# Mutating a minibinder against a flavodoxin-like domain-containing protein

The target was a flavodoxin-like domain-containing protein from Actinomycetota.

Target sequence: MRILVAVATRHGATREIAENIATAATSALTDAGVWSEVEVRDASLVTSTDGFDAVVVGSAVYMGHWLDPATKFAEAFEVELRRVPVWVFSSGPVGDRDHPTDEPAGAADMVMRLGARGHRLFGGKIDRHALRLPERAMVAALRVKDGDYRDWPSIRAWGREIGMSLAKAEVAGSAS

Starting binder sequence: MNLNPFEKRVLDYFKRQKPKVKALGSKEVMEQYENHYKYAIKFIKEGNDEMLDFVYQLMRIFRYKLN

In silico complex, binder last:
């Protein structure tokens, strides 16, 4: 069982989510006695989806949209992605009452285009050590404190759900 | 000043938040609001949409922490 987790991130927080999903999916597959290799890759660096049995696509949300690398990845590999199990996740800053959702515009369309089995939206993180120099200068000037709004138990539960779903498909296929 | 749709969205957000932040009655919190706004204007003038989006993200986090 080979799984690709393709992720687009600006500051690394979304990649950490992808890594935790990969670890949790691996744990679930191992518990089910299914060999797996789960690879986390930057979406911009993926040149082929060949050899992967399932794909997870994730992106940070900016201005209500996925980052270009994730959108371009989905567009470039749409035909291939429709042939395997696909899950989709988004991550964004914590919302506010005037903009109550961080869900990207067109999230439902993306799920439909890829034939995705599910979509989840997770919170984000501020870590000044992961920031580029101009961003660090602004965080310092604005006196922004570090904060982590990611729900790790929920992220890991979703990763296990993905792994369990793939494990069931693998066992059923072997029995046939 | 010619604003693209994203710049308009960011400034519109700041405009909607200003009376809510002011109603909290904290001079320090209002100063933090104004500092975020100042950086947003700076990046609009520079045409730096990447840094504008970053300050917009910080502003949304700032606003969340006030709830």
């Amino acid at each position: 069982m080979r799984i690709l987790v393709a992720v687009a991130t600006r500051h690394g927080a979304t990649r950490e989510i992808a890594e935790n999903i990969a670890t949790a999916a691996t744990s679930a597959l191992t518990d089910a006695g299914v060999w797996s290799e789960v690879e986390v890759r930057d979406a911009s660096l993926v040149t082929s989806t060949d050899g992967f049995d399932a794909v997870v696509v994730g992106s940070a949300v900016y201005m209500g949209h996925w980052l270009d690398p994730a959108t371009k990845f989905a567009e470039a590999f749409e035909v291939e992605l429709r042939r395997v199990p696909v899950w989709v996740f988004s991550s964004g800053p914590v919302g506010d009452r005037d903009h109550p959702t961080d869900e990207p515009a067109g999230a439902a369309d993306m799920v439909m285009r890829l034939g995705a089995r599910g979509h989840r939206l997770f919170g984000g993180k501020i870590d000044r050590h992961a920031l580029r120099l101009p961003e660090r200068a602004m965080v310092a000037a604005l006196r922004v404190k570090d904060g982590d709004y990611r729900d790790w138990p929920s992220i890991r539960a979703w990763g296990r759900e993905i792994g369990m779903s793939l494990a069931k498909a693998e066992v059923a296929g072997s029995a046939s | 000043m010619n604003l693209n749709p994203f710049e308009k969205r960011v400034l519109d957000y700041f405009k909607r938040q200003k009376p809510k932040v002011k109603a909290l009655g904290s001079k320090e919190v209002m100063e933090q609001y104004e500092n975020h706004y100042k950086y947003a204007i700076k990046f609009i003038k520079e045409g730096n949409d990447e840094m504008l989006d970053f300050v917009y993200q910080l502003m949304r986090i700032f606003r969340y922490k006030l709830n």

All structures and outcomes described here were predicted by computation, and none was measured.

Trial 1. D53I seemed to diminish predicted affinity relative to the starting design, which remained the current lead. On binder helix 3, D53 had rested against target Y62 and M63, and isoleucine touched the same residues. A hydrophobic side chain might look well suited to such neighbors, and the contacts did not explain why it fared worse.

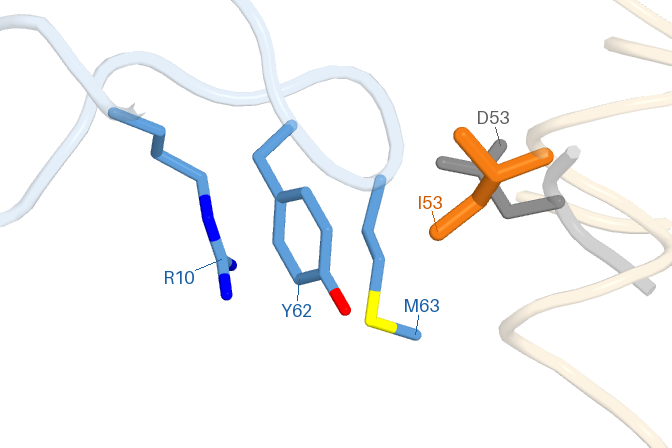
D53I, with the old side chain in gray, the new one in orange, and target R10, Y62 and M63 in blue. Here and below, any dashes link polar atoms that lie close in one sampled model; only those that persist from model to model count as bonds in the text.

Trial 2. The predicted effect of F54Y+L58A was strongly unfavorable for binding. In the current lead, F54 nestled among target L131, E135, M138 and V139, while binder L58 met target V139 and V144. The variant could not be placed reliably on the target, so its contacts were unknown. Adding a hydroxyl to a largely nonpolar patch and shortening a neighboring leucine could both have been costly, but their effects could not be separated.

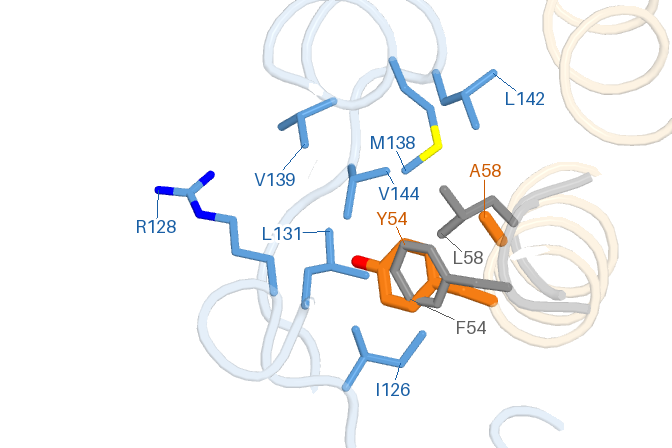
F54Y+L58A, shown with target residues including L131, M138, V139 and V144.

Trial 3. The L58K variant lost predicted affinity. Lysine kept the leucine's contact with target V144 and reached target L142, hydrogen bonding to its backbone, but no longer touched target V139. Binder F54 also traded target E135 and V139 for V144. The new hydrogen bond apparently did not repay the cost of putting a charge where leucine had provided nonpolar packing.

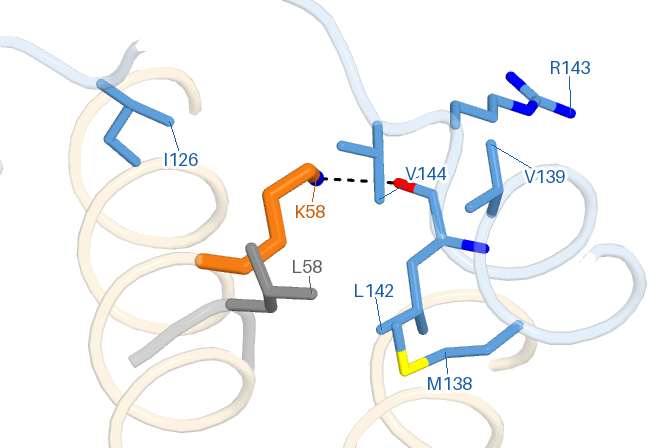
L58K, shown with target residues including V139, L142 and V144.

Trial 4. E50I+L58E, when placed in the current lead, shifted predicted binding unfavorably. Binder E50 had formed salt bridges with target R10 and R132, despite lying near the like charge of target E135, whereas isoleucine found no lasting partner. Glutamate at binder position 58 kept target V144 but lost V139. Salt bridges appeared elsewhere, from binder E28 to target R143 and from binder K42 to target E135, yet evidently did not compensate. Either mutation could have caused the decline.

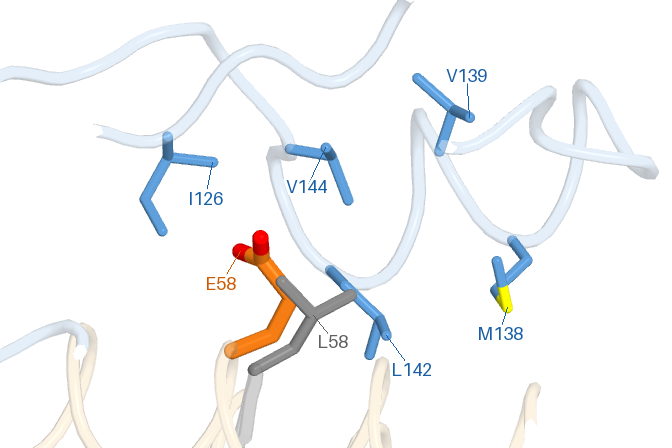
L58E, shown with target I126, M138, V139, L142 and V144.

Trial 5. R9K+Q57T seemed to leave predicted affinity intact, and the current lead was unchanged. On binder helix 1, R9 had made no persistent contact, while lysine formed a salt bridge with target D102. Threonine at binder position 57 lay against target P93, as glutamine had. An exposed salt bridge competes with water, which may be why this one brought no clear benefit.

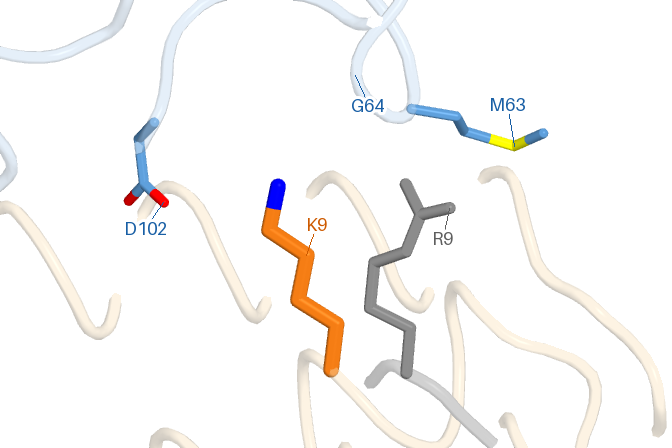
R9K, shown with target M63, G64 and D102.

Trial 6. The predicted effect of Q57T alone was neutral for binding, and it was not kept. The contact with target P93 survived, although binder D53 lost target Y62 and binder R60 lost its salt bridge to target D102. Meeting the proline apparently did not require the full length of glutamine. Comparison with the previous trial also suggested that R9K had added little.

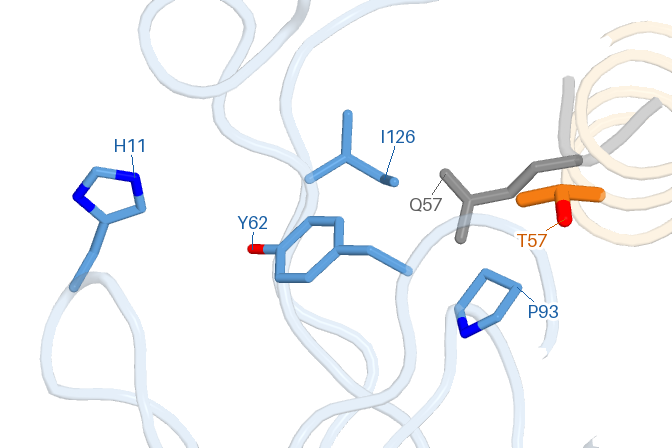
Q57T, shown with target H11, Y62, P93 and I126.

Trial 7. The D53M+Y64M variant lost predicted affinity. The binder shifted on the target, and its residue 53 left target Y62 and M63 for P104. Binder Y64 had lain against target V94 and Y149, but methionine retained only Y149. Binder E50 gave up its salt bridge to target R132 and met target M63 and H65 instead. With so much rearranged, neither mutation could be blamed alone.

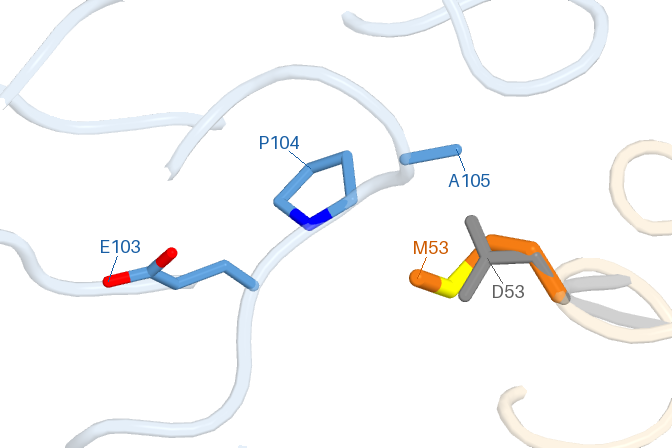
D53M, with the old binder overlaid on the new pose, beside target E103, P104 and A105.

Trial 8. Placing F54L in the current lead shifted modelled binding unfavorably. Leucine still touched target E135 and M138 but lost L131 and V139, which the phenyl ring had reached. Binder R16 gained a hydrogen bond to target T101 and a salt bridge to target D102 without rescuing the result. This single mutation suggested that hydrophobicity alone was insufficient at position 54, and that the ring's size and shape mattered.

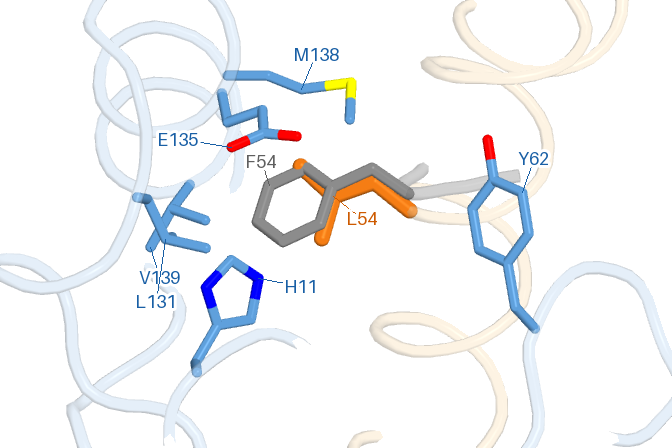
F54L, shown with target residues including L131, E135, M138 and V139.

Trial 9. D53E+L58F appeared to diminish computed affinity. Binder D53 had contacted target Y62 and M63, and binder L58 target V139 and V144, but the variant gave no trustworthy binding geometry for comparison. Both mutations added bulk while preserving charge or hydrophobicity, so crowding at either site was possible, though unconfirmed.

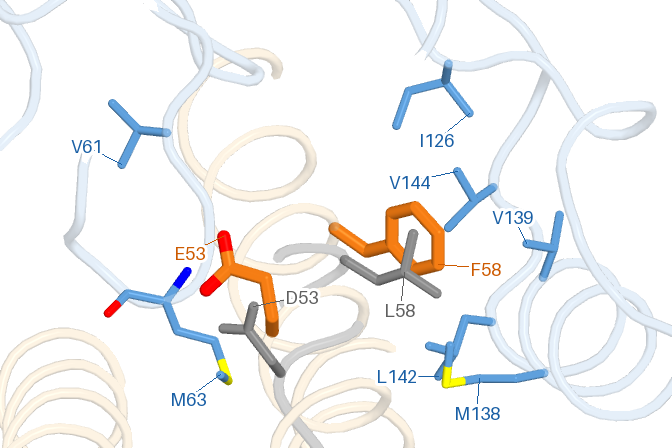
D53E+L58F, shown with target residues including M63, V139, L142 and V144.

Trial 10. The computed effect of Y13Q+F54I was unfavorable for binding. Binder Y13 had only grazed target H99, and glutamine formed a hydrogen bond to target D102. Isoleucine at binder position 54 held on to target L131 but lost E135, M138 and V139, and binder L58 also slipped off target V139. Given the result for F54L, removal of the ring was the likelier cause, although Y13Q was not tested alone.

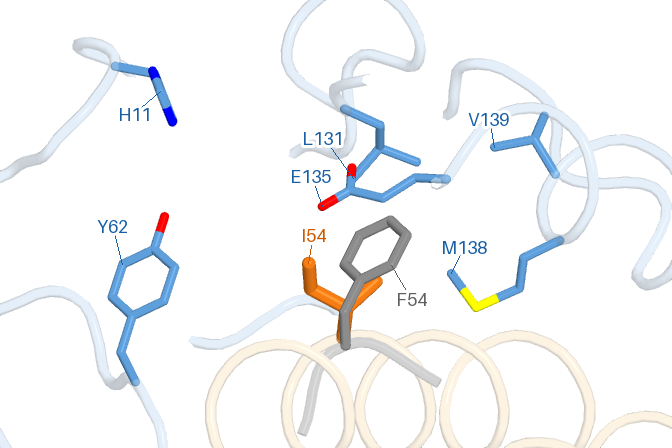
F54I, shown with target residues including L131, E135, M138 and V139.

Trial 11. The F6V variant kept its predicted affinity but did not replace the current lead. On binder helix 1, F6 had leaned on target M63, whereas valine made no stable contact. Target D102 exchanged its salt bridge with binder R60 for one with binder R16, and binder D53 gained a hydrogen bond to the backbone of target G64. This phenylalanine seemed dispensable, perhaps because other contacts could adjust.

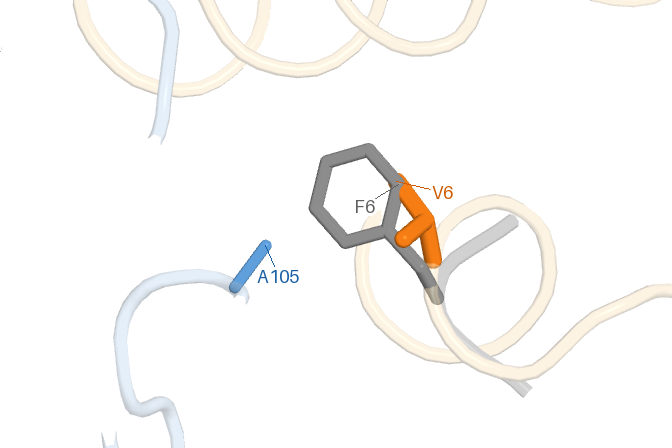
F6V, with the old binder overlaid on the new pose, beside target A105.

Trial 12. Y13H, introduced into the current lead, left predicted binding where it was and was not retained. Tyrosine had brushed target H99, and histidine made similarly faint contact with target D96 and D102. Neither ring engaged this target loop firmly, which probably explained the indifference.

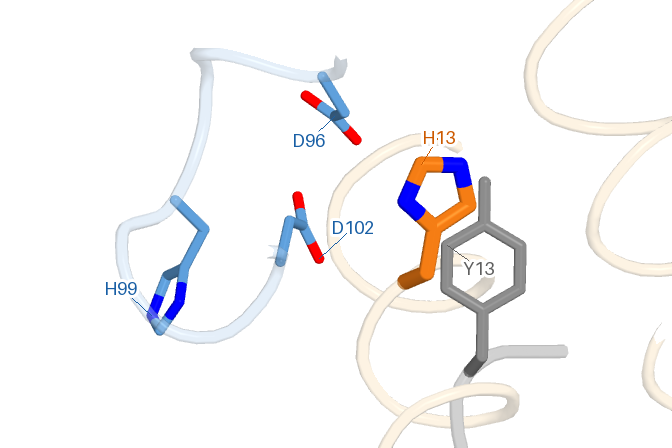
Y13H, shown with target D96, H99 and D102.

Trial 13. K20R seemed to leave modelled affinity intact, so the starting design was still the current lead. Neither lysine nor arginine at this site on binder helix 1 made sustained contact with the target. The mutation preserved the positive charge and presumably changed little at the interface.

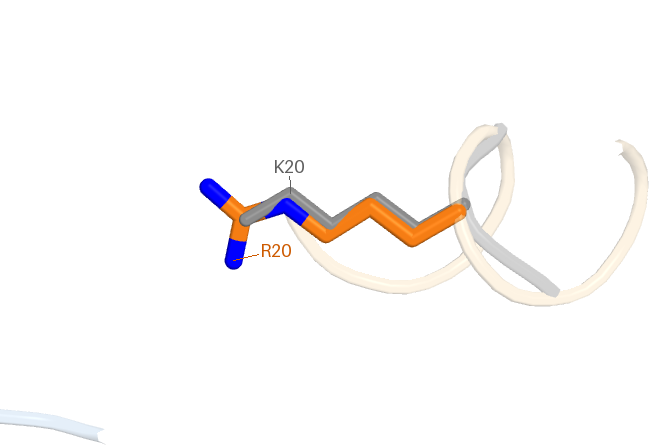
K20R, with the old binder overlaid on the new pose and no target residue near enough to draw.

Trial 14. The predicted effect of Y39K+Q57N was favorable for binding, and this variant became the current lead. On binder helix 2, Y39 had covered target M138, A141 and L142, while lysine touched only M138, presumably through its hydrocarbon stem. Asparagine at binder position 57 maintained the contact with target P93 using a shorter amide side chain. These contacts offered no clear reason for the gain, and neither mutation was tested separately, so the credit belonged to the pair.

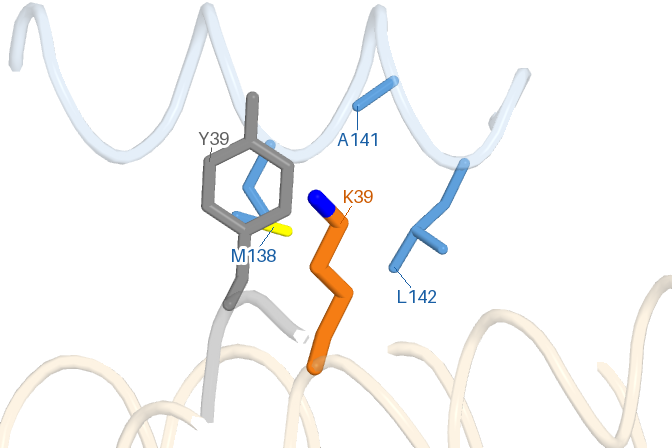
Y39K, shown with target M138, A141 and L142.

Trial 15. The L52F variant of the current lead, which already carried Y39K+Q57N, gained predicted affinity and was kept. On binder helix 3, L52 had lacked a consistent partner, but phenylalanine settled against target M63. Aromatic rings pair well with methionine, so this added packing plausibly drove the gain. Binder F6 also reached target G64, binder Q32 hydrogen bonded to the backbone of target L142, and the backbone of binder E50 hydrogen bonded to target Y62. The hydrogen bond from binder K65 to target Y149 was lost.

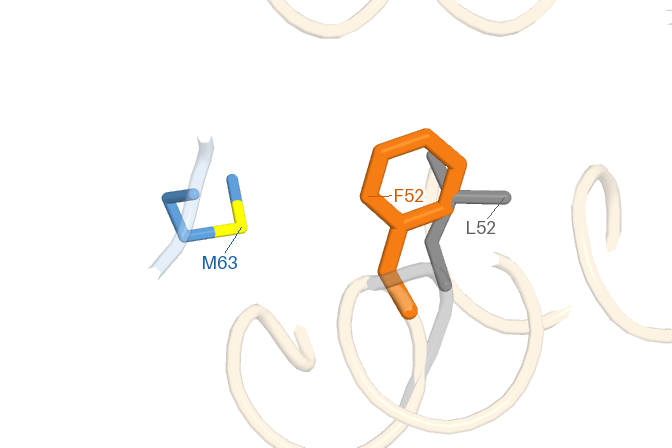
L52F, shown with target M63.

The best design overall carried Y39K+L52F+Q57N. It was predicted to be far better than the starting design, and its interface was modelled with confidence.

Final binder sequence: MNLNPFEKRVLDYFKRQKPKVKALGSKEVMEQYENHYKKAIKFIKEGNDEMFDFVYNLMRIFRYKLN

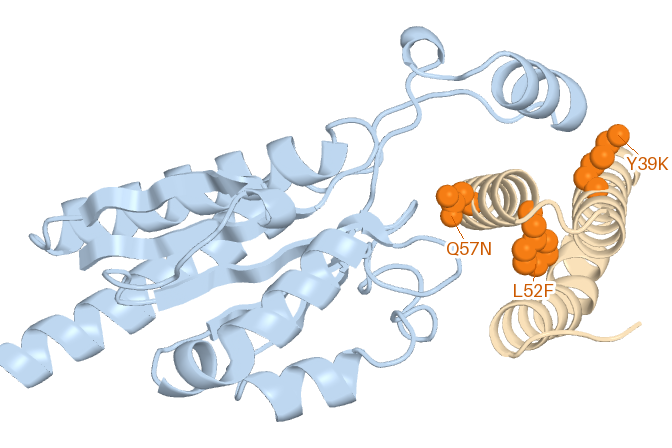
The final complex, with the target in pale blue, the binder in pale orange, and the side chains of Y39K+L52F+Q57N as orange spheres.

Against this target, the predictions favored an interface carried mainly by binder helix 3. Binder M51, F54, V55 and L58 covered the largely nonpolar surface around target L131, M138, V139 and V144, supported by H36, K39 and F43 from binder helix 2. Phenylalanine was preferred at position 54 and leucine at 58, since every variant that replaced either fared worse. Farther along, binder I61 met target P93, I126, V144 and Y149, although it was never varied.

Around that core, the predictions favored an aromatic ring at binder position 52 against target M63, and lysine at binder position 39 together with asparagine at 57. They also supported keeping binder D53 beside target Y62 and M63. The case for acidic binder E50 near target R132, and for aromatic binder Y64 near target V94, was weaker because each was changed only alongside another mutation. Binder positions 6, 9, 13 and 20 tolerated the substitutions tried.

The changes to avoid, according to the predictions, were smaller aliphatic side chains at binder position 54, a charge at 58, isoleucine at 53, and above all the combination F54Y+L58A. New salt bridges or hydrogen bonds elsewhere did not restore predicted affinity when the central nonpolar packing was weakened.